Redesigning a minibinder against a CBM2 domain-containing protein

The starting design was a helical minibinder of 94 residues, and it could not be placed reliably on its target, a CBM2 domain-containing protein from Micromonosporaceae. All structures and binding outcomes described here were predicted by computation, and none was measured.

Target sequence: MSGTASAAPDAATSDPGGVTCEYIVFGAWSGGFSADLKIVNNGPTINGWTVRWTAPVPTSNVVGWSARMTQQGSQIVAVNMVWNGVVRTGETRAFGWSATAPSADVPTDITINGTPC

Starting design: SLSKEQQAFVNNLVAMARAHGLTAKKLDKLAEEAAEDPEDKEVAKALRKLRDEFEKHGDEDLEKAVSEAVKDMPPETMQKMIDRVSEAVRRENQ

This is the structural model for those sequences.
Amino acid sequence: MSGTASAAPDAATSDPGGVTCEYIVFGAWSGGFSADLKIVNNGPTINGWTVRWTAPVPTSNVVGWSARMTQQGSQIVAVNMVWNGVVRTGETRAFGWSATAPSADVPTDITINGTPC
Amino acid sequence: SLSKEQQAFVNNLVAMARAHGLTAKKLDKLAEEAAEDPEDKEVAKALRKLRDEFEKHGDEDLEKAVSEAVKDMPPETMQKMIDRVSEAVRRENQ
């Protein structure tokens, strides 16, 4: 994992390392939505993952599956469960959630283990 | 007696079932699909167990139905099962 733990943004940029994240809204209704995030790993084996993004609209009541999801302000954090933290080259893992929000906007700043994906 | 891992799995699956109307009929279809892959025989068995618990308890107590199904489920089977359920929900909403 590479990335800074601080809010000092002027260091060298990180490459995604062969990992992409697909944010998929699969249900939307008045006041809420459900979505998946697919981790597609074409890089070295991932041993434990933390995915982070900024909710682009006011979001609350996040309930997740296949990840431990927490929220601090607009920051959404998703950490692997014990059974899905190892993602080998060529493998895909997914987690999902529902939330209360006025719309199902897609965030633009998703990272995995500190690296943009 | 469920472990923290099993309880987290129960909470996750219940949330998905409530959000997207998971039914015994849908679980039965998923079990048939899983059975087509010889490597997923245990996943097919798990989906049929969950179907049976949903038929017994699901409309009245989703947490109990899922808890009963998960008691002896290995972690790798839990992962594969939720992957298949999630994909099915995704297909229905596209």

Each round made substitutions in the binder and was compared with the parent sequence, meaning the best design up to that point.

1. Asn12Ser+Ala15Ile+Val89Phe read as a gain in predicted affinity. The binder now had a defined pose, with Ser12 of helix 1 against the target's Trp65 and Ile15 against the target's Val63. Phe89, in helix 5, made no consistent contact. Isoleucine offers more nonpolar surface than alanine, which may have helped, but its effect was not isolated. This variant became the parent sequence.

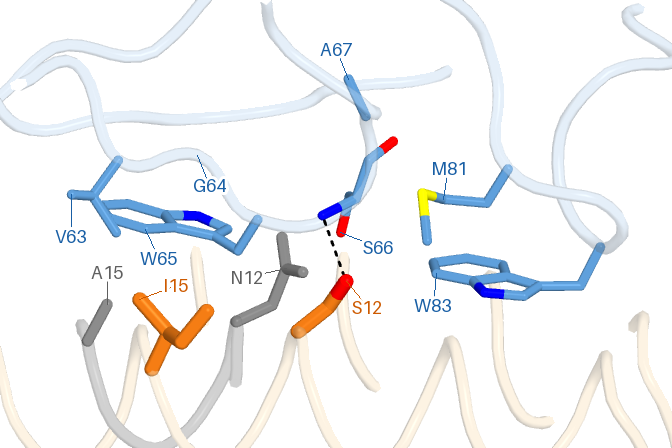
Asn12Ser and Ala15Ile near target Val63, Trp65, Ser66 and Trp83, with old side chains gray, new ones orange and target residues blue. Throughout, dashed lines are the polar contacts of just the one model drawn; a bond that most other predictions lack is treated as absent in the text.

2. With His20Asn+Glu76Ile+Gln79Asn in place, the binder was predicted to outbind the parent sequence. In helix 5, Gln79 had simply rested on the target's Trp83. The shorter Asn79 hydrogen-bonded to that residue's backbone and side chain, and lay against target Asn84 and Arg93. Binder position 20 stayed on target Phe26, while position 76 remained uninvolved. The binder's Ser12 left target Trp65 for Trp83 and gained a hydrogen bond to target Ser66. The new hydrogen bonds plausibly contributed, and all three substitutions were kept.

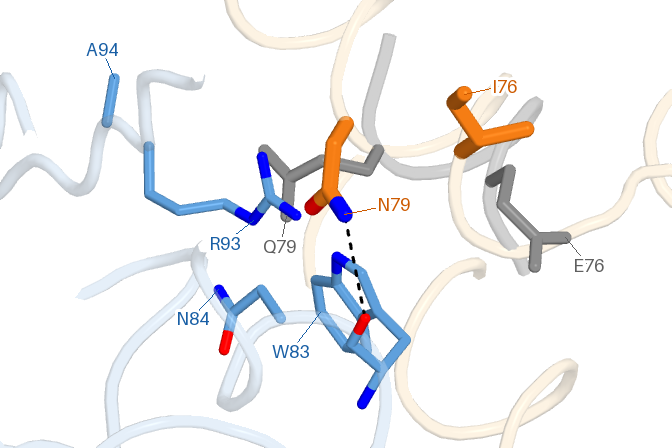
Gln79Asn and Glu76Ile with target Trp83, Asn84, Arg93 and Ala94.

3. Judged against the parent sequence, the Pro75Met variant's modelled hold was far looser. Pro75, in helix 5, had only grazed the target's Trp83, whereas methionine packed against it. However, the binder's Glu5 and Met78 lost that tryptophan, and its Ser12 lost a hydrogen bond to target Ser66. The long side chain may have won its contact by displacing others, and it was dropped.

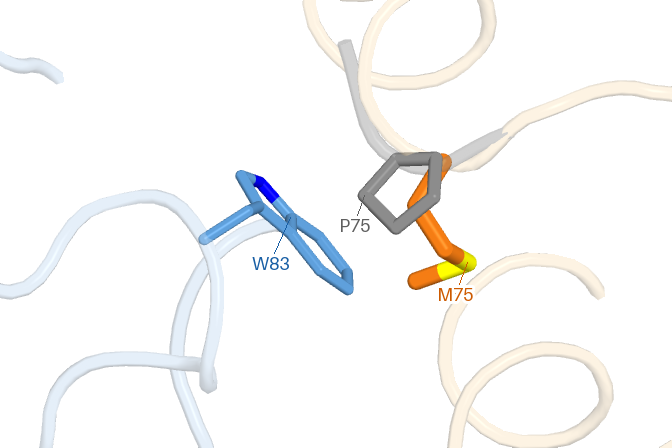
Pro75Met beside target Trp83, with the old binder laid onto the new pose.

4. If Phe89Tyr were made, the prediction ran, binding would be severely compromised. Tyrosine sat more fully on the target's Phe26, but the binder's Ser12 lost its hydrogen bonding to target Ser66, and binder Ala8 came off target Trp83. Accommodating a hydroxyl on helix 5 perhaps unsettled helix 1, and Phe89 stayed.

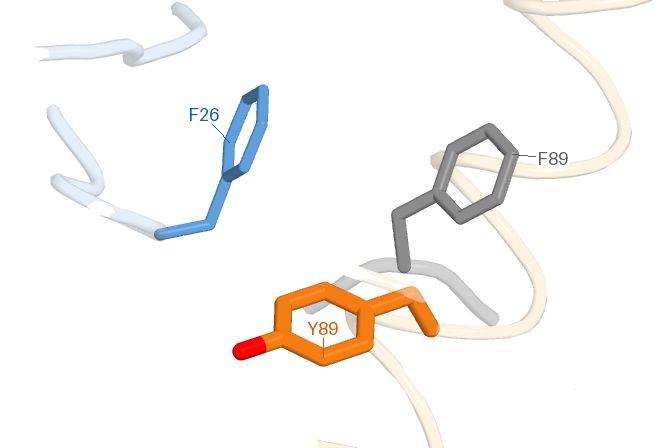
Phe89Tyr beside target Phe26.

5. Pro74Ser raised predicted affinity greatly. Neither residue made a lasting target contact from this loop position just before helix 5, so the contacts did not explain the gain. Serine allows more backbone freedom than proline and may have let the helix settle better. It joined the parent sequence.

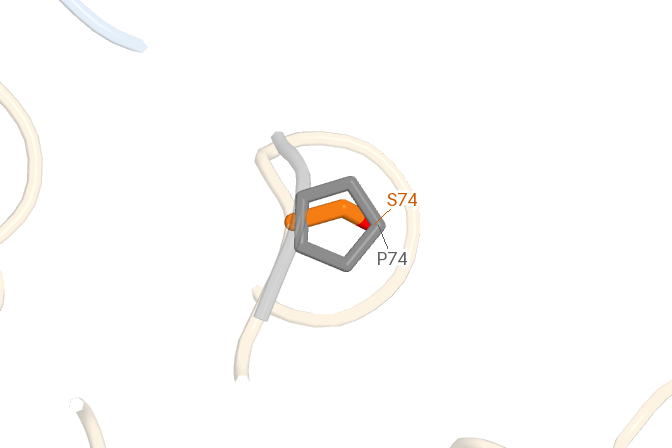
Pro74Ser, with no target residue near enough to draw.

6. Following Glu5Asp+Phe9Tyr+Phe89Leu, the modelled complex showed badly impaired binding. In helix 1, Glu5 had lain against the target's Val82 and Trp83, and Phe9 against the same tryptophan. The binder's Phe89 had met target Phe26. No dependable pose survived the reshaping of these contacts, and the set was discarded.

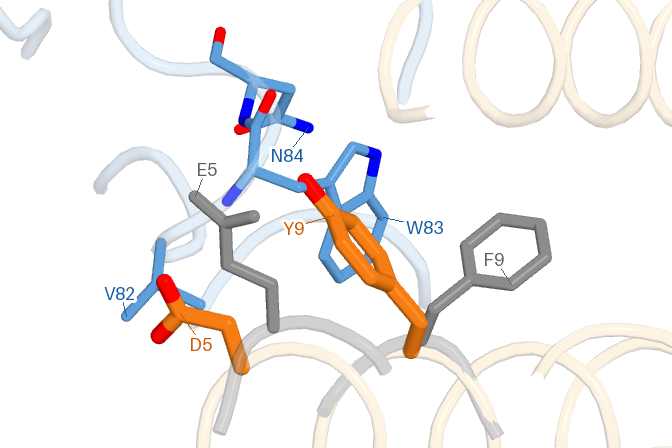
Phe9Tyr and Glu5Asp laid onto the earlier pose, near target Val82, Trp83 and Asn84.

7. The verdict on Glu5Asp+Ile15Phe+Arg90His was a large loss in predicted affinity. Arg90, in helix 5, had formed salt bridges with the target's Glu22 and Asp36, which the shorter, mostly neutral histidine would struggle to keep. The binder's Ile15 had packed on target Trp65, and its Glu5 on target Val82 and Trp83, so the blame could not be divided. The variant lacked a reliable pose and was set aside.

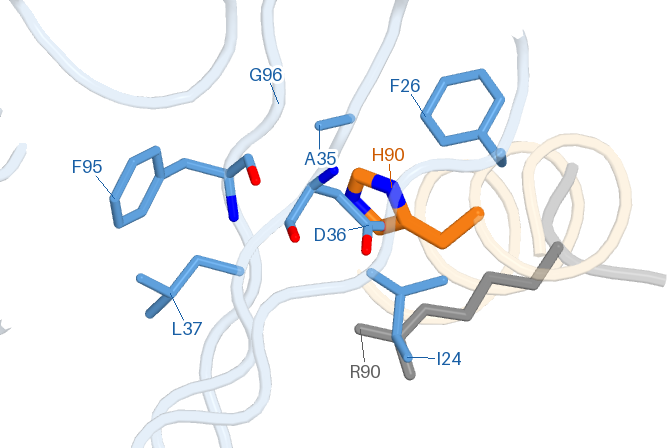
Arg90His laid onto the earlier pose, near target Ile24, Phe26 and Asp36.

8. With Arg90Tyr in place, the binder was predicted to fall far short of the parent sequence. This substitution alone left the pose undefined. Besides pairing with the target's acids, arginine had hydrogen-bonded to the backbone of target Glu22 and lain along target Ile24. Tyrosine supplies bulk without positive charge, which probably suited this acidic patch poorly. Arg90 was retained.

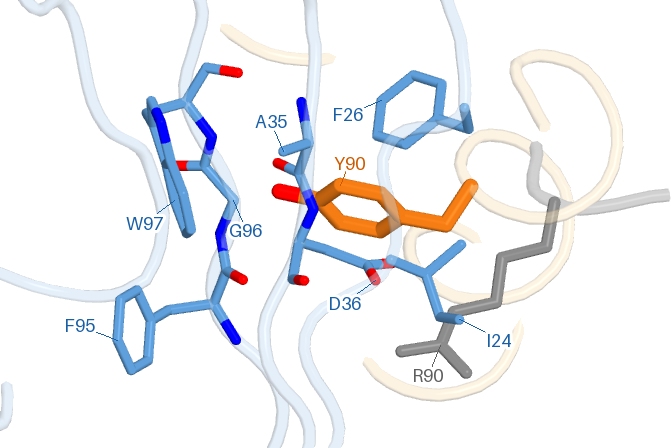
Arg90Tyr laid onto the earlier pose, near target Ile24, Phe26, Asp36 and Trp97.

9. Against the parent sequence, the Lys26Phe+Pro75Val variant's computed hold was firmer. Val75 packed on the target's Trp83, which proline had only brushed, while binder position 26, in helix 2, had no steady contact before or after. The binder's Ala19 also reached target Trp65, and its Arg90 gained a hydrogen bond to the backbone of target Asp36, although its Ser12 lost one to target Ser66. Compact valine may have fitted where methionine had not, but it was not tested alone. Both substitutions were carried forward.

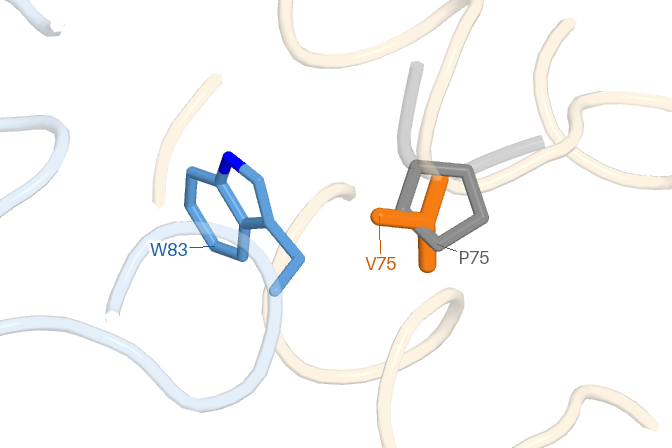
Pro75Val beside target Trp83.

10. Were Ala8Ile+Met78Trp+Gln94Asn adopted, binding would be expected to suffer greatly. The binder's Ala8 and Met78 had both touched target Trp83, and their larger replacements did not, which suggested crowding. Binder position 94 lost a faint contact with target Ile24. The pose shifted, taking the binder's Glu5 and Phe9 off the tryptophan too. The parent sequence stood.

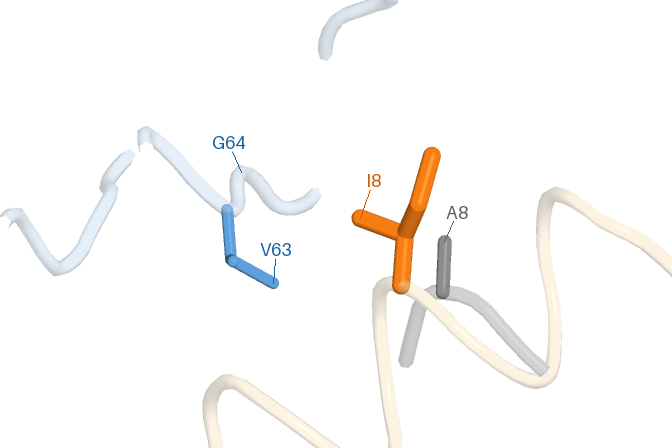
Ala8Ile near target Val63 and Gly64, with the old binder laid onto the new pose.

11. Lys4Asp+Phe9Tyr+Ala19Leu sharply lowered predicted affinity. The binder took a different pose, in which its position 9 moved from target Trp83 to Gly64 and Trp65, and its position 19 from target Trp65 to Gly27 and Trp29. Asp4 lacked lysine's light touch on target Val82. The larger side chains may not have fitted the earlier seat of helix 1, and nothing was kept.

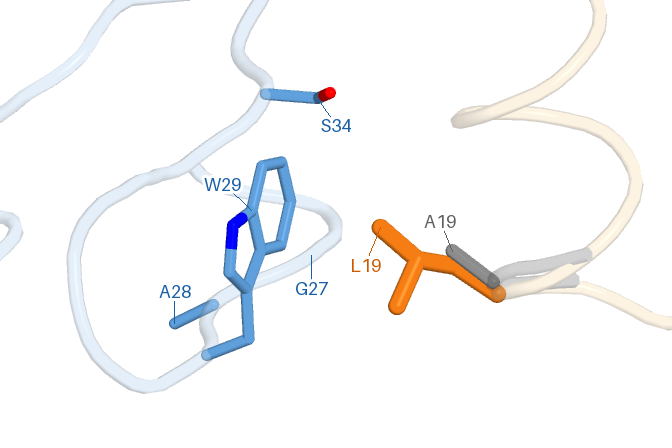
Ala19Leu near target Gly27, Ala28 and Trp29, with the old binder laid onto the new pose.

12. After Glu5Arg+Phe9Leu+Asn93Tyr, the complex showed much weaker predicted binding. In a shifted pose, binder positions 5 and 9 both left target Trp83. Arg5 ended up near the target's Arg68, a likely repulsion, and Leu9 on the target's Trp65. Tyr93, in the binder's tail, kept target Phe26 and added Gly27, but the variant was rejected.

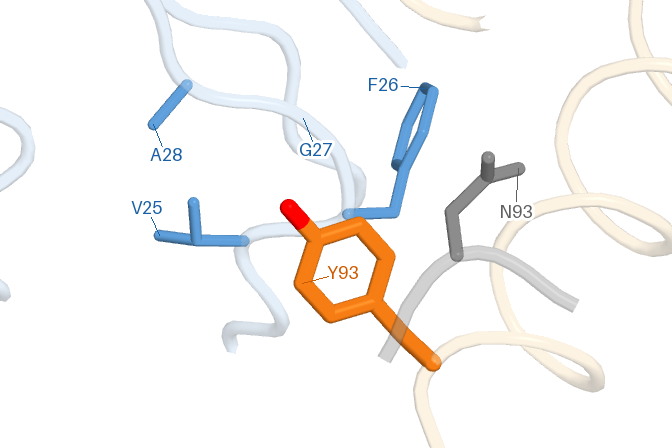
Asn93Tyr with target Val25, Phe26, Gly27 and Ala28.

13. Phe9Met+Ile82Gln read as a steep loss in computed affinity. It removed an aromatic ring from beside the target's Trp83 and put a polar amide in helix 5 where isoleucine had covered the target's Ala94. Either change could have weakened nonpolar packing. No convincing pose emerged, and the pair was dropped.

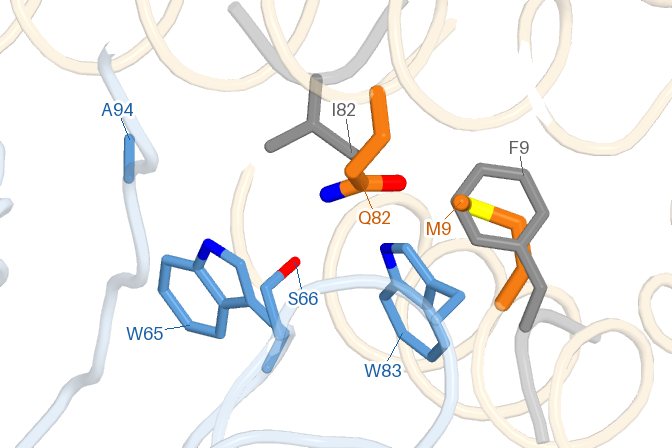
Ile82Gln and Phe9Met laid onto the earlier pose, near target Trp65, Trp83 and Ala94.

14. Carrying Arg90Asp, the binder was predicted to underperform the parent sequence by a wide margin. A short acid replaced the arginine that had bridged the target's Glu22 and Asp36, probably turning attraction into repulsion. The binder could no longer be placed with confidence, and arginine stayed.

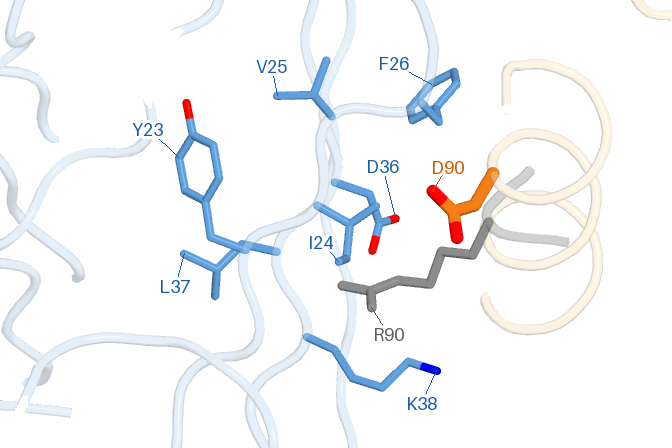
Arg90Asp laid onto the earlier pose, near target Ile24, Asp36 and Lys38.

15. Compared with the parent sequence, the Glu5Val+Asn79Thr+Gln94Glu variant had a much looser predicted grip. In a different pose, Thr79 merely skimmed target Val63, Gly64 and Trp65, without asparagine's hydrogen bonds to target Trp83. Val5 met the target's Asn61, and Glu94 grazed the target's Thr92. Losing the amide at binder position 79 may have removed an anchor. The set was not retained.

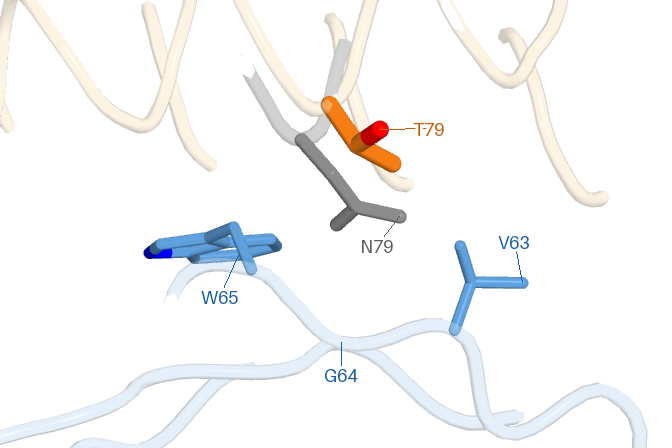
Asn79Thr near target Val63, Gly64 and Trp65, with the old binder laid onto the new pose.

16. If Glu5Pro+Phe9Met+Glu87Asp were made, predicted binding would be heavily compromised. The binder's Glu5 and Phe9 had flanked target Trp83, and Glu87 in helix 5 had formed a salt bridge with target Lys38. Proline can distort a helix, methionine lacks a ring and aspartate has less reach, so several causes were possible. The variant had no trustworthy pose and was discarded.

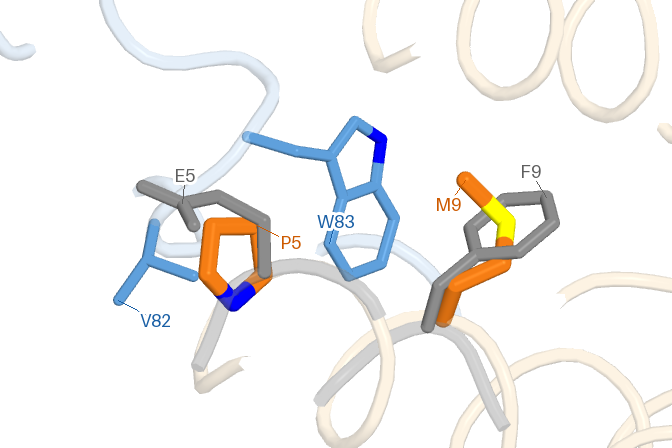
Glu5Pro and Phe9Met laid onto the earlier pose, near target Val82 and Trp83.

17. Ala19Gly+Ser86Tyr+Asn93Leu greatly lowered modelled affinity. In helix 5, Ser86 had hydrogen-bonded to the target's Asp36. Tyr86 instead bonded to target Trp65 and Ser66 and lay against target Ala94 and Phe95. Leu93 still met target Phe26, but the binder's Gly19 and Ile15 lost target Trp65, and its Val75 lost target Trp83. The new contacts apparently did not make up for those lost, and the parent sequence was unchanged.

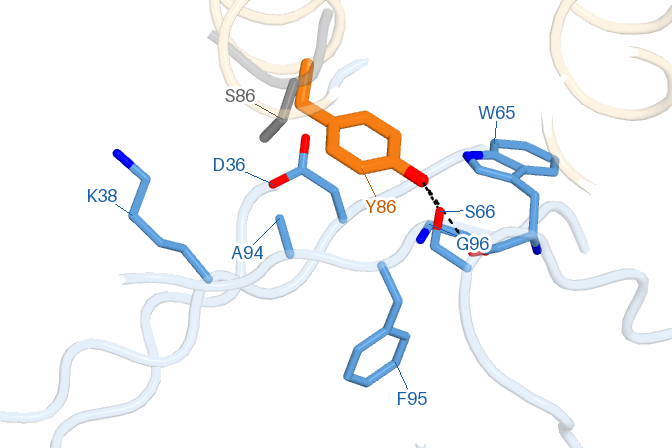
Ser86Tyr among target Asp36, Trp65, Ser66, Ala94 and Phe95.

The best design came from round 9 and was predicted to bind far better than the start, with a confidently modelled interface. It carried Asn12Ser+Ala15Ile+His20Asn+Lys26Phe+Pro74Ser+Pro75Val+Glu76Ile+Gln79Asn+Val89Phe.

Final design: SLSKEQQAFVNSLVIMARANGLTAKFLDKLAEEAAEDPEDKEVAKALRKLRDEFEKHGDEDLEKAVSEAVKDMSVITMNKMIDRVSEAFRRENQ

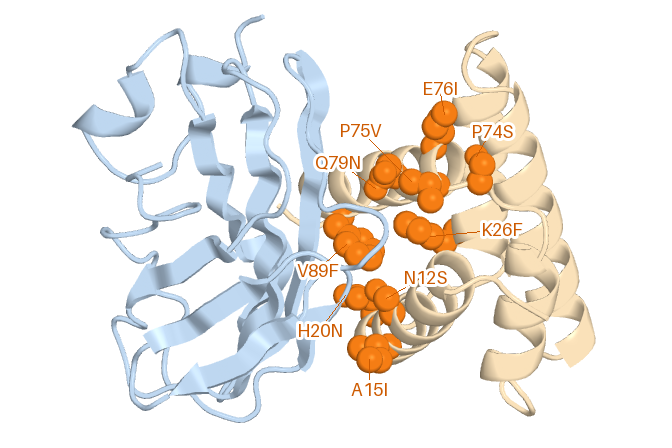
The final complex, with the target pale blue, the binder pale orange and side chains that differ from the start as orange spheres.

The predictions favored a binder whose helices 1 and 5 surrounded the target's Trp83. That meant Glu5, a small Ala8, an aromatic Phe9, a compact Val75 and Met78 for packing, with Asn79 for hydrogen bonding. Nearby, the binder's Ser12 bonded to the backbone of target Ser66. Its nonpolar Ile15, Met16 and Ala19 covered target Trp65, its Ile82 covered target Ala94, and its Asn20, Phe89 and Asn93 met target Phe26. On the target's charged strands, the models favored binder Arg90 against Glu22 and Asp36, supported by binder Ser86 on target Asp36 and binder Glu87 on target Lys38.

Single substitutions gave the clearest guidance. The predictions favored arginine at binder position 90 and serine over proline at 74, and disfavored methionine at 75 and tyrosine at 89. Combined substitutions argued, less decisively, against replacing the binder's Glu5, Phe9 or Asn79, or adding bulk at its positions 8, 19, 78 and 86.